# Mutations in a nanobody modelled against a contact-dependent growth inhibition immunity protein

Target, a contact-dependent growth inhibition system immunity protein from Pseudomonadota: MQNLKEIYISNYKTFDYFVNAYFHQDWREEAKNSEAILELFLTSEDIENIRSLKKDVENIIENEDINQFFTKNVRYFDPKYDFLESGIWQGVSNEAWFKFVDNKLDIFLS

Starting binder, a 114-residue nanobody (VHH): QVQLVESGGGLVQAEGSLRLSCLVSGDVSGPYTMGWYRQAPGKQREFVARIFRGGNTNYADSVRGRFTISKDNSKKTLYLQMGSLQPEDTAVYYCRLQSFSSYWGQGTQVTVSS

The two are predicted to dock like this:
């Protein structure tokens, strides 16, 4: 069984950076949920890095099997166990999560 | 090509203070964030504090209000000011720089006696 983190994430360098830097083993010490993590990225990174993430997310949605891609490349976050700020678990599919990220980036960059 | 060297660890009494330093050598291209992690004997390495390129900071709940992360870009040095130290803060402290690659220092031992 191959190490999911090592397989070909280099095709999406900024997405790889995003998940490794922001969804590290203890990321819940920094944010309550993935929306808060994305806000942290948006307030902390240069505009060019944000554009680069948007490009990677668009290409992932367009070209990859989303469930297979997520399982291989995202180690410490599962959208099924993401939760609202109320502290109640309400998960989404991997596909819905990618679309959420894509839409948030669209709004930010418009 | 990027190297991280920690210093400033040592033995300190409970309620004492220490300042850790992490000297960054080499060139970092692309986005990055830096932080401190720690590992106590028999435990997994855990997040302590992080500083982003733009200056925002985050802390683990266990150290919030007691530790302060900062950086001096002209000296290429990351700092961790540790106050109100307790025996449970005893660990090897690691500097981390995360860019497209992840870089770790070799660690510096902090021991807090009661």
């Amino acid at each position: 069984m191959q190490n999911l983190k090592e397989i070909y994430i280099s095709n999406y360098k900024t997405f790889d950076y995003f998940v490794n830097a922001y969804f590290h083993q203890d990321w819940r010490e920094e944010a309550k949920n993935s929306e808060a993590i994305l806000e942290l990225f948006l307030t902390s990174e240069d505009i060019e890095n944000i554009r680069s993430l948007k490009k990677d997310v668009e290409n992932i949605i367009e070209n990859e099997d989303i469930n297979q891609f997520f399982t291989k490349n995202v180690r410490y976050f599962d959208p099924k166990y993401d939760f609202l700020e109320s502290g109640i678990w309400q998960g989404v599919s991997n596909e819905a999560w990618f679309k959420f990220v894509d839409n948030k980036l669209d709004i930010f960059l418009s | 090509q990027v190297q991280l060297v920690e210093s400033g660890g040592g033995l300190v009494q409970a309620e004492g203070s220490l300042r850790l330093s992490c000297l960054v050598s080499g060139d970092v291209s692309g986005p990055y964030t830096m932080g401190w992690y720690r590992q106590a004997p028999g435990k997994q390495r855990e997040f302590v504090a992080r500083i982003f390129r733009g200056g925002n900071t985050n802390y683990a709940d266990s150290v919030r209000g007691r530790f302060t992360i900062s950086k001096d870009n002209s000296k290429k040095t990351l700092y961790l000011q540790m106050g109100s130290l307790q025996p449970e803060d005893t660990a090897v402290y690691y500097c981390r720089l995360q860019s497209f690659s992840s870089y770790w220092g070799q660690g510096t031992q902090v021991t807090v006696s009661s």

The site combines helical target residues, including Tyr17, Asn20, Ala21, Glu30 and Ser44, with loop residues such as His24, Asp26, Glu45 and Asp46. In the starting complex, the binder's CDR3 lies against the target's Lys13, Tyr17, Asn20 and Ala21. In CDR2, Phe52 rests on target Tyr22, Leu40 and Ser44, while Arg50 and Arg53 form salt bridges with target Glu30 and Asp46, respectively.

All structures and changes in binding come from a computational model that judges predicted interfaces; none is measured. Each design is made from and compared with the template, the best design up to that point. Mutations are always in the binder, and numbering is sequential along each chain rather than by an antibody scheme.

## Design 1: Gln98→Tyr

Gln98→Tyr, in CDR3, is predicted to bind better. The glutamine lies against target Asn20 and Ala21, whereas the tyrosine covers Ala21 and His24, and its broad ring probably fits this surface more fully. Elsewhere, binder Tyr37 gains a hydrogen bond to target Asp26 and binder Arg53 a salt bridge to Glu45, although binder Phe47 and Phe100 lose some packing. Tyr98 enters the template.

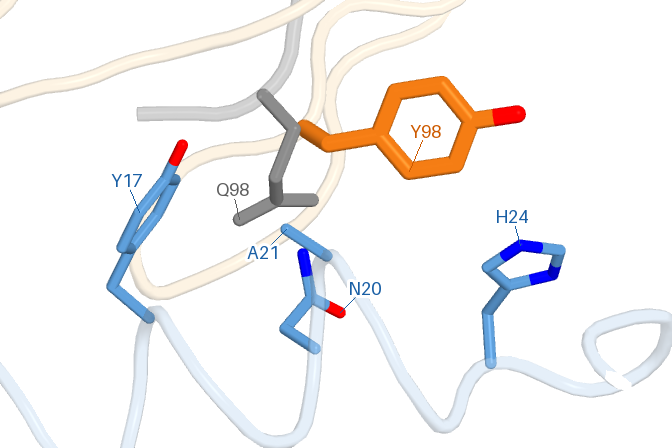
Gln98→Tyr beside target Tyr17, Asn20, Ala21 and His24, with the old side chain in gray, the new one in orange and target residues in blue. In every panel, a dashed line is a polar contact in that particular model; some don't hold up in repeat predictions, and the text doesn't count them.

## Design 2: Thr33→Pro and Gly54→Leu

Thr33→Pro in CDR1 and Gly54→Leu in CDR2 together give a predicted gain. Proline settles against target Tyr17, which threonine only grazes. Leucine replaces glycine's backbone hydrogen bond to target Ser44 with packing against Ser44 and Glu45. The pose shifts: binder Tyr32 takes over from Pro31 at target Tyr17, and binder Tyr37 moves its hydrogen bond from target Asp26 to Glu30. Added nonpolar contact may help, but this design cannot apportion the credit. Both mutations are carried forward.

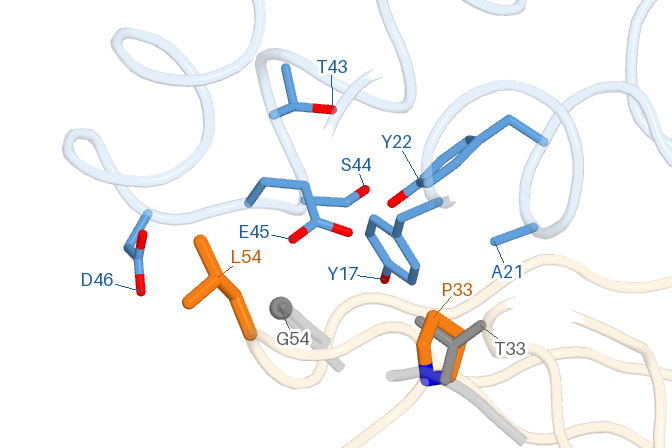
Thr33→Pro and Gly54→Leu, with target residues including Tyr17, Ala21, Ser44 and Glu45.

## Design 3: Tyr32→Ile and Arg96→Asn

With Tyr32→Ile in CDR1 and Arg96→Asn in CDR3, the design scores far below the template. Isoleucine retains little of the tyrosine's contact with target Tyr17. Arg96 lies against target His24 and forms a salt bridge with Asp26, while the short, neutral asparagine makes no lasting contact. The binder adopts a different pose, and either mutation could be responsible.

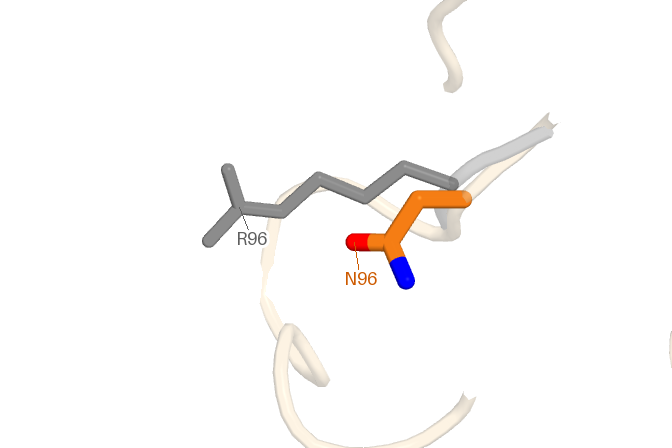
Arg96→Asn, with the old binder laid onto the new pose and no target residue near enough to draw.

## Design 4: Asn56→Val

The CDR2 mutation Asn56→Val is predicted to bind worse. Asparagine both touches and hydrogen-bonds to target Ser44, whereas valine only skims Thr43 and Ser44. A valine side chain cannot form hydrogen bonds, which probably makes it a poor partner for this hydroxyl-bearing patch. Asn56 stays.

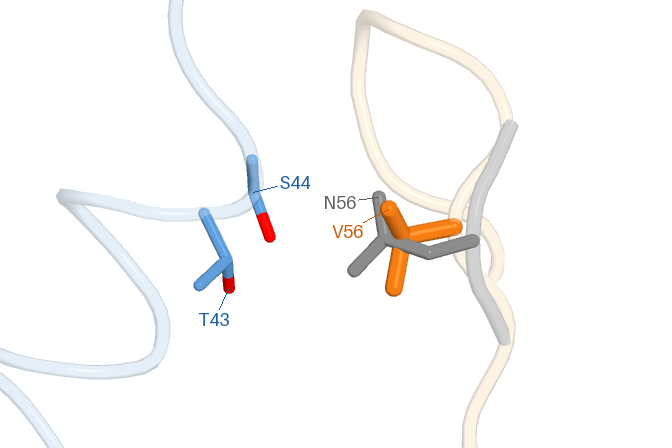
Asn56→Val next to target Thr43 and Ser44.

## Design 5: Asn56→Arg and Phe100→Leu

A large predicted loss follows Asn56→Arg combined with Phe100→Leu in CDR3. Arginine leaves target Ser44 and hydrogen-bonds to Thr43 instead. Phe100 spans target Lys13, Asp16 and Tyr17, with a backbone hydrogen bond to Asn20; the smaller leucine keeps only the Asp16 and Tyr17 contacts. Binder Phe52 also loses target Leu40. The new hydrogen bonds apparently do not compensate, although the cost of each mutation is unknown.

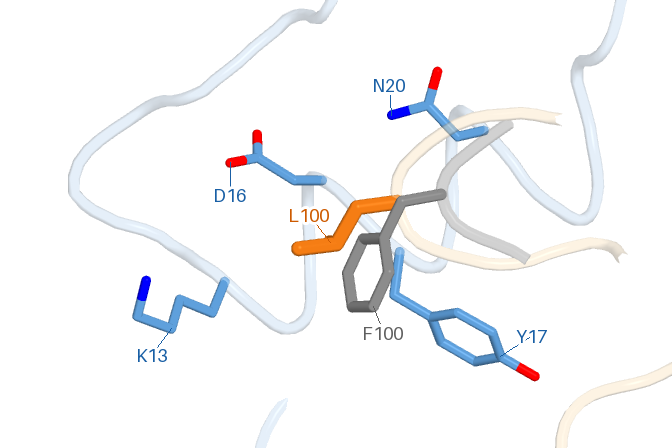
Phe100→Leu among target Lys13, Asp16, Tyr17 and Asn20.

## Design 6: Asn56→Asp and Ser99→Gly

Pairing Asn56→Asp with Ser99→Gly in CDR3 is predicted to be severely damaging. Aspartate loses the hydrogen bond to target Ser44 and brings negative charge toward an acidic region. Position 99 has only marginal contact as either serine or glycine, though glycine may loosen the loop. Binder Leu54 trades target Ser44 for Asp46, and binder Phe52 and Phe100 lose packing. Neither mutation can be blamed alone.

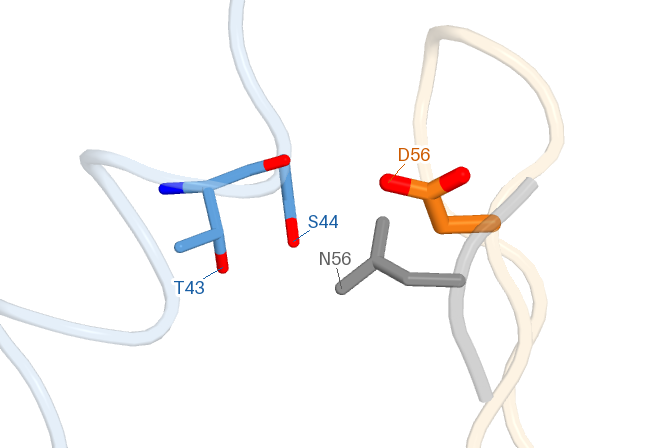
Asn56→Asp with target Thr43 and Ser44.

## Design 7: Ser99→Arg

Ser99→Arg scores far below the template. Serine only brushes target Tyr17, Asn20 and Ala21, yet with arginine the model cannot place the binder reliably, so no new contacts can be read. One possibility is that a long, charged side chain disturbs the loop that presents binder Tyr98 and Phe100.

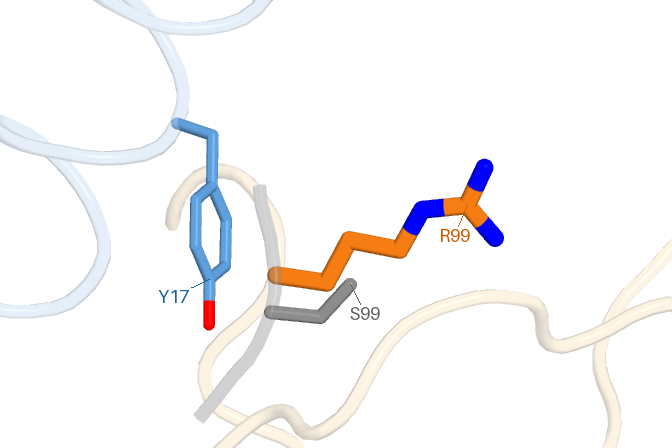
Ser99→Arg, shown with target Tyr17.

## Design 8: Ser99→Asp

Ser99→Asp is a predicted loss, though a milder one than arginine. Aspartate makes only faint contact with target Asn20, and serine has little contact to lose, so the contacts do not explain the result. With both charges disfavored, a small neutral residue may suit this part of the loop best. Ser99 is retained.

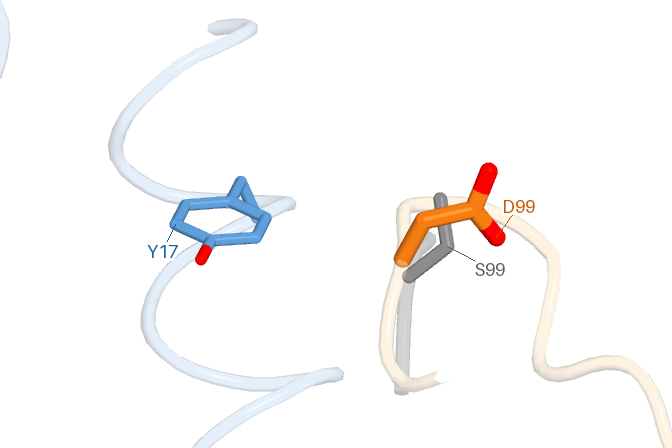
Ser99→Asp, shown with target Tyr17.

## Design 9: Tyr98→Asn

Tyr98→Asn is predicted to bind much worse. In the template, the tyrosine covers target Ala21 and His24 and also hydrogen-bonds to Glu30. With asparagine, the binder's placement becomes uncertain. The side chain is probably too short to span these residues, even though it can form hydrogen bonds.

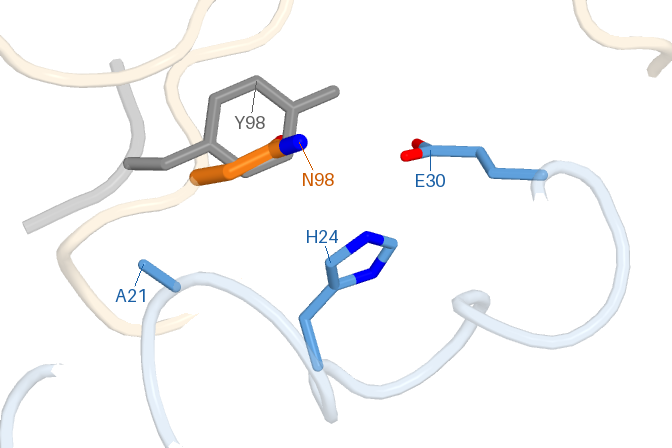
Tyr98→Asn near target Ala21, His24 and Glu30.

## Design 10: Arg96→Tyr

Arg96→Tyr produces a large predicted loss. The salt bridge to target Asp26 and the packing against His24 disappear, and tyrosine forms no stable contact in their place. Binder Tyr37 and Tyr98 also lose their hydrogen bonds to target Glu30, as does the Phe47 backbone to Glu29. Together with design 3, this suggests that a long, positive side chain here helps seat the binder on the acidic patch.

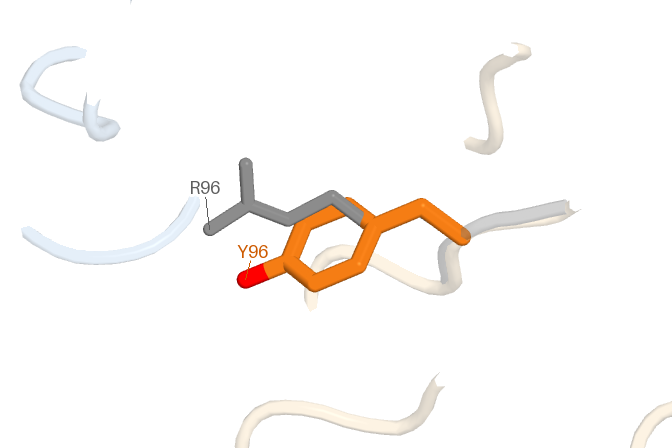
Arg96→Tyr, with the old binder superposed on the new pose and no target residue within drawing range.

## Design 11: Leu54→Arg

Leu54→Arg is predicted to be tolerated, scoring about level with the template. Like leucine, arginine lies against target Ser44 and Glu45, and it adds a backbone hydrogen bond to Ser44. Binder Arg53 gains a hydrogen bond to target Tyr17. Arginine's aliphatic stem probably substitutes for leucine, while its charge finds no salt bridge. The template keeps Leu54.

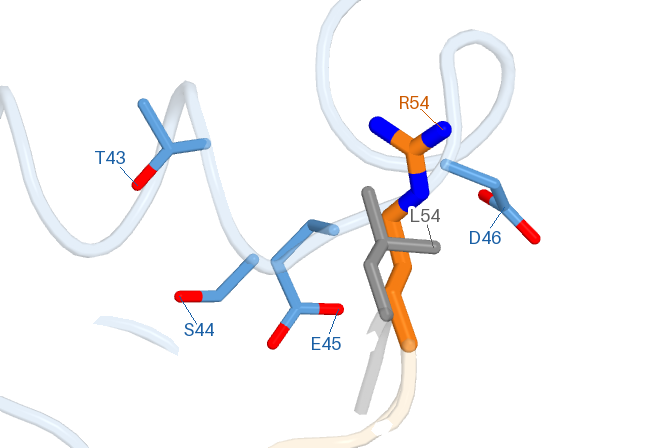
Leu54→Arg alongside target Thr43, Ser44, Glu45 and Asp46.

## Design 12: Arg53→Thr and Tyr98→Arg

The combination of Arg53→Thr in CDR2 and Tyr98→Arg is predicted to bind far worse. It removes both the arginine that pairs with target Glu45 and the ring that covers Ala21 and His24. No dependable pose emerges, so the new residues' contacts are unknown and their effects cannot be separated.

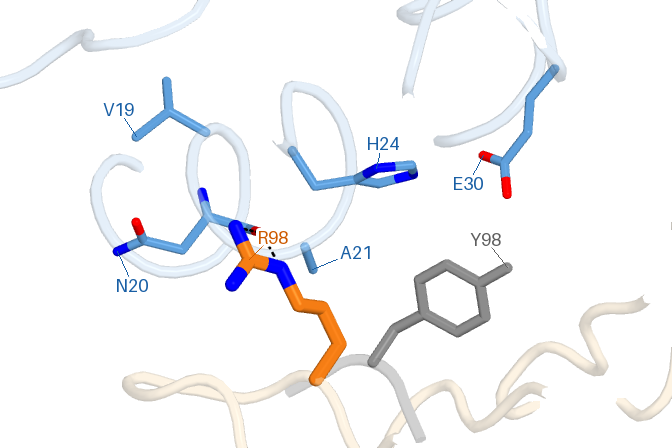
Tyr98→Arg with target Val19, Asn20, Ala21, His24 and Glu30.

## Design 13: Leu54→Tyr and Ser99→Leu

Leu54→Tyr with Ser99→Leu scores well below the template, by a large margin. Both mutations add bulk, one against target Ser44 and Glu45 and the other at the lightly contacting CDR3 position, and the model finds no convincing arrangement of the complex. Designs 7 and 8 make position 99 a plausible cause, but tyrosine at 54 is not tested alone.

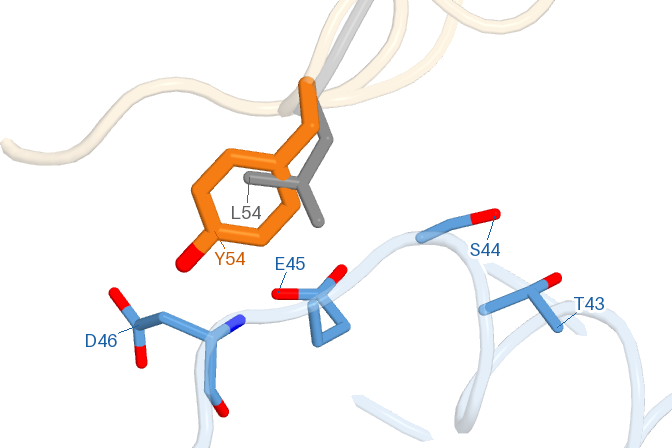
Leu54→Tyr, with the variant laid onto the earlier design's pose beside target Thr43, Ser44, Glu45 and Asp46.

## Design 14: Tyr32→His and Ser101→Val

Tyr32→His together with Ser101→Val in CDR3 is predicted to be damaging. Histidine does not maintain the tyrosine's contact with target Tyr17, while valine, like serine, stays at the fringe near Asn20. Binder Tyr37 and Phe47 also lose contacts with target Glu30. The missing aromatic packing may contribute, but the paired change leaves this open.

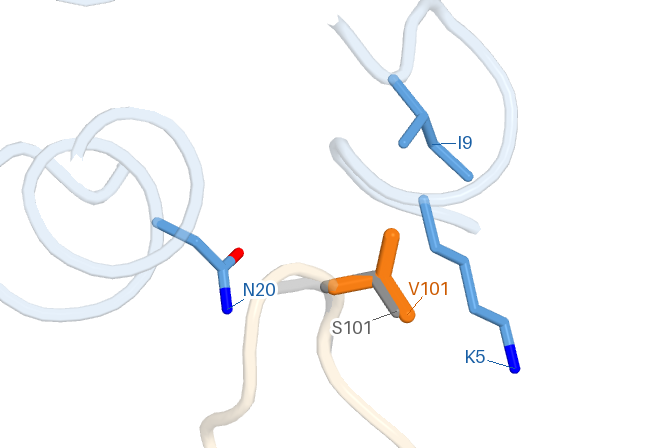
Ser101→Val, with the old binder laid onto the new pose and target Lys5, Ile9 and Asn20 drawn.

## Design 15: Leu54→Gly

Restoring the starting residue through Leu54→Gly gives a large predicted loss. Glycine keeps none of the leucine's packing against target Ser44 and Glu45. The pose shifts, and although some contacts form elsewhere, binder Tyr37 and Phe47 come away from target Asp26 and Glu29. Because binder Pro33 is still present, this isolates the value of Leu54 in this template. A substantial side chain, whether leucine or arginine, seems to steady the pose.

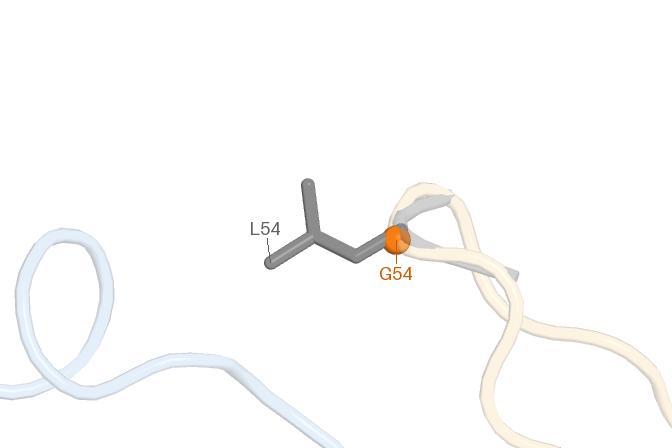
Leu54→Gly, with the old binder overlaid on the new pose and no target residue close enough to show.

## Design 16: Asn58→Leu

Asn58→Leu, in CDR2, is predicted to be advantageous. Asparagine hydrogen-bonds to the backbone of target Glu30, whereas leucine packs against that residue, with no other change in contacts. Binder Tyr37, Arg50 and Tyr98 already supply Glu30 with polar partners, so covering its nonpolar portion may be worth more than another hydrogen bond. Leu58 joins the template.

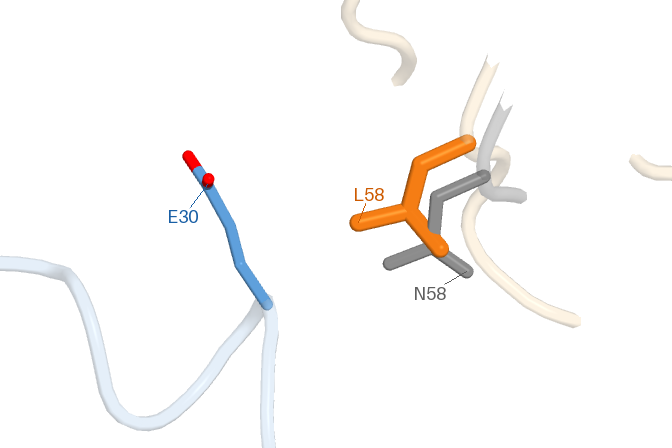
Asn58→Leu beside target Glu30.

## Design 17: Ser101→Pro

Ser101→Pro scores below the updated template. Proline reaches target Ile7, where serine only skirts Asn20. However, neighboring binder Phe100 gives up target Asp16 and Tyr17 while gaining packing against Asn20, and binder Arg53 loses its salt bridge to Asp46. Proline's constrained backbone may reshape CDR3 at a cost that the new contacts do not repay.

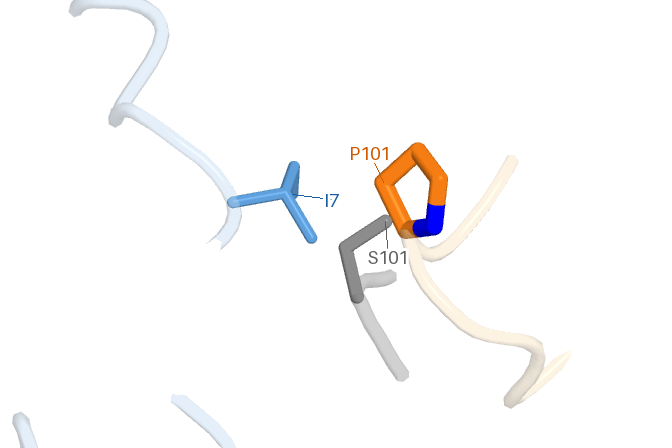
Ser101→Pro with target Ile7.

## Design 18: Tyr98→Glu

Tyr98→Glu is predicted to bind worse. Glutamate still touches target Ala21 and His24, but it loses the tyrosine's packing and hydrogen bond with Glu30 and places a like charge nearby. Its extra length may explain why the predicted loss is smaller than with asparagine. Tyr98 remains.

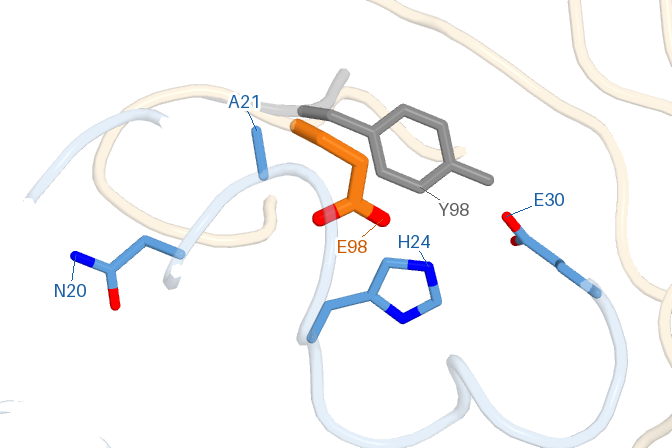
Tyr98→Glu among target Asn20, Ala21, His24 and Glu30.

## Design 19: Gly30→Asp

Gly30→Asp, in the binder's CDR1, leaves predicted binding essentially unchanged. Neither residue makes sustained contact with the target, which probably explains the tolerance. Binder Arg53 exchanges its salt bridge to target Asp46 for a hydrogen bond to Tyr17. The mutation is not adopted.

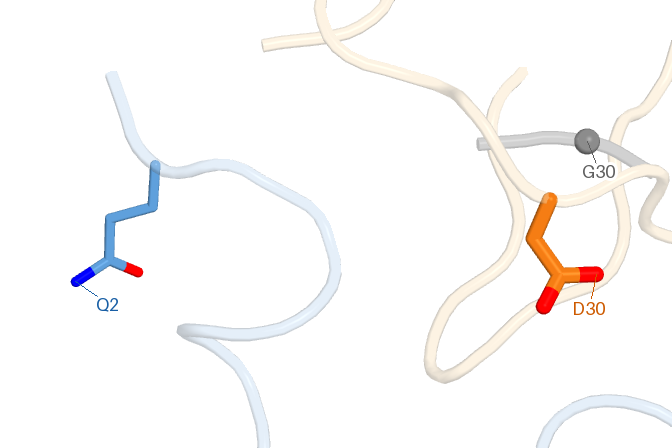
Gly30→Asp, shown with target Gln2.

## The final design and what the predictions favor

The best design overall is design 16: QVQLVESGGGLVQAEGSLRLSCLVSGDVSGPYPMGWYRQAPGKQREFVARIFRLGNTLYADSVRGRFTISKDNSKKTLYLQMGSLQPEDTAVYYCRLYSFSSYWGQGTQVTVSS

It carries Thr33→Pro, Gly54→Leu, Asn58→Leu and Gln98→Tyr. It is predicted to bind far better than the starting nanobody, and its interface is modelled with confidence. The separate contribution of Pro33 remains untested.

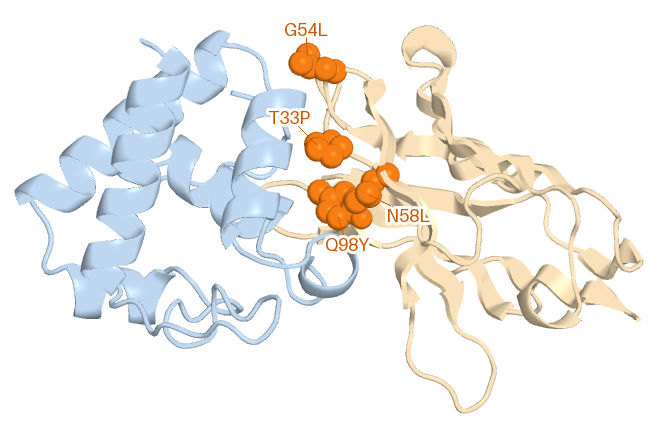
The final complex, with the target in pale blue, the binder in pale orange and side chains that differ from the start as orange spheres.

Around target His24, Asp26 and Glu30, the predictions favor positive charge combined with tyrosines. Binder Arg96 and framework Arg45 pair with Asp26, while binder Arg50 pairs with Glu30. Tyrosine is the best residue tried at binder position 98, where it covers target Ala21 and His24 and joins binder Tyr37 in hydrogen-bonding to Glu30. Nonpolar binder Leu58 and Phe47 cover that glutamate.

At target Ser44 to Asp46, the predictions favor leucine or arginine at binder position 54 and the hydrogen-bonding asparagine at 56. Binder Arg53 supplies salt bridges, and Phe52 rests on target Tyr22, Leu40 and Ser44. Binder Tyr32 and Phe100 provide aromatic contact with target Tyr17, although the evidence for keeping them and Arg53 comes from paired mutations.

The predictions argue against glycine at binder position 54, valine at 56, loss of arginine at 96, and a short or acidic residue at 98. They also favor keeping Ser99 and Ser101: despite these serines' slight contact with the target, charge at 99 and proline at 101 are both predicted to weaken binding.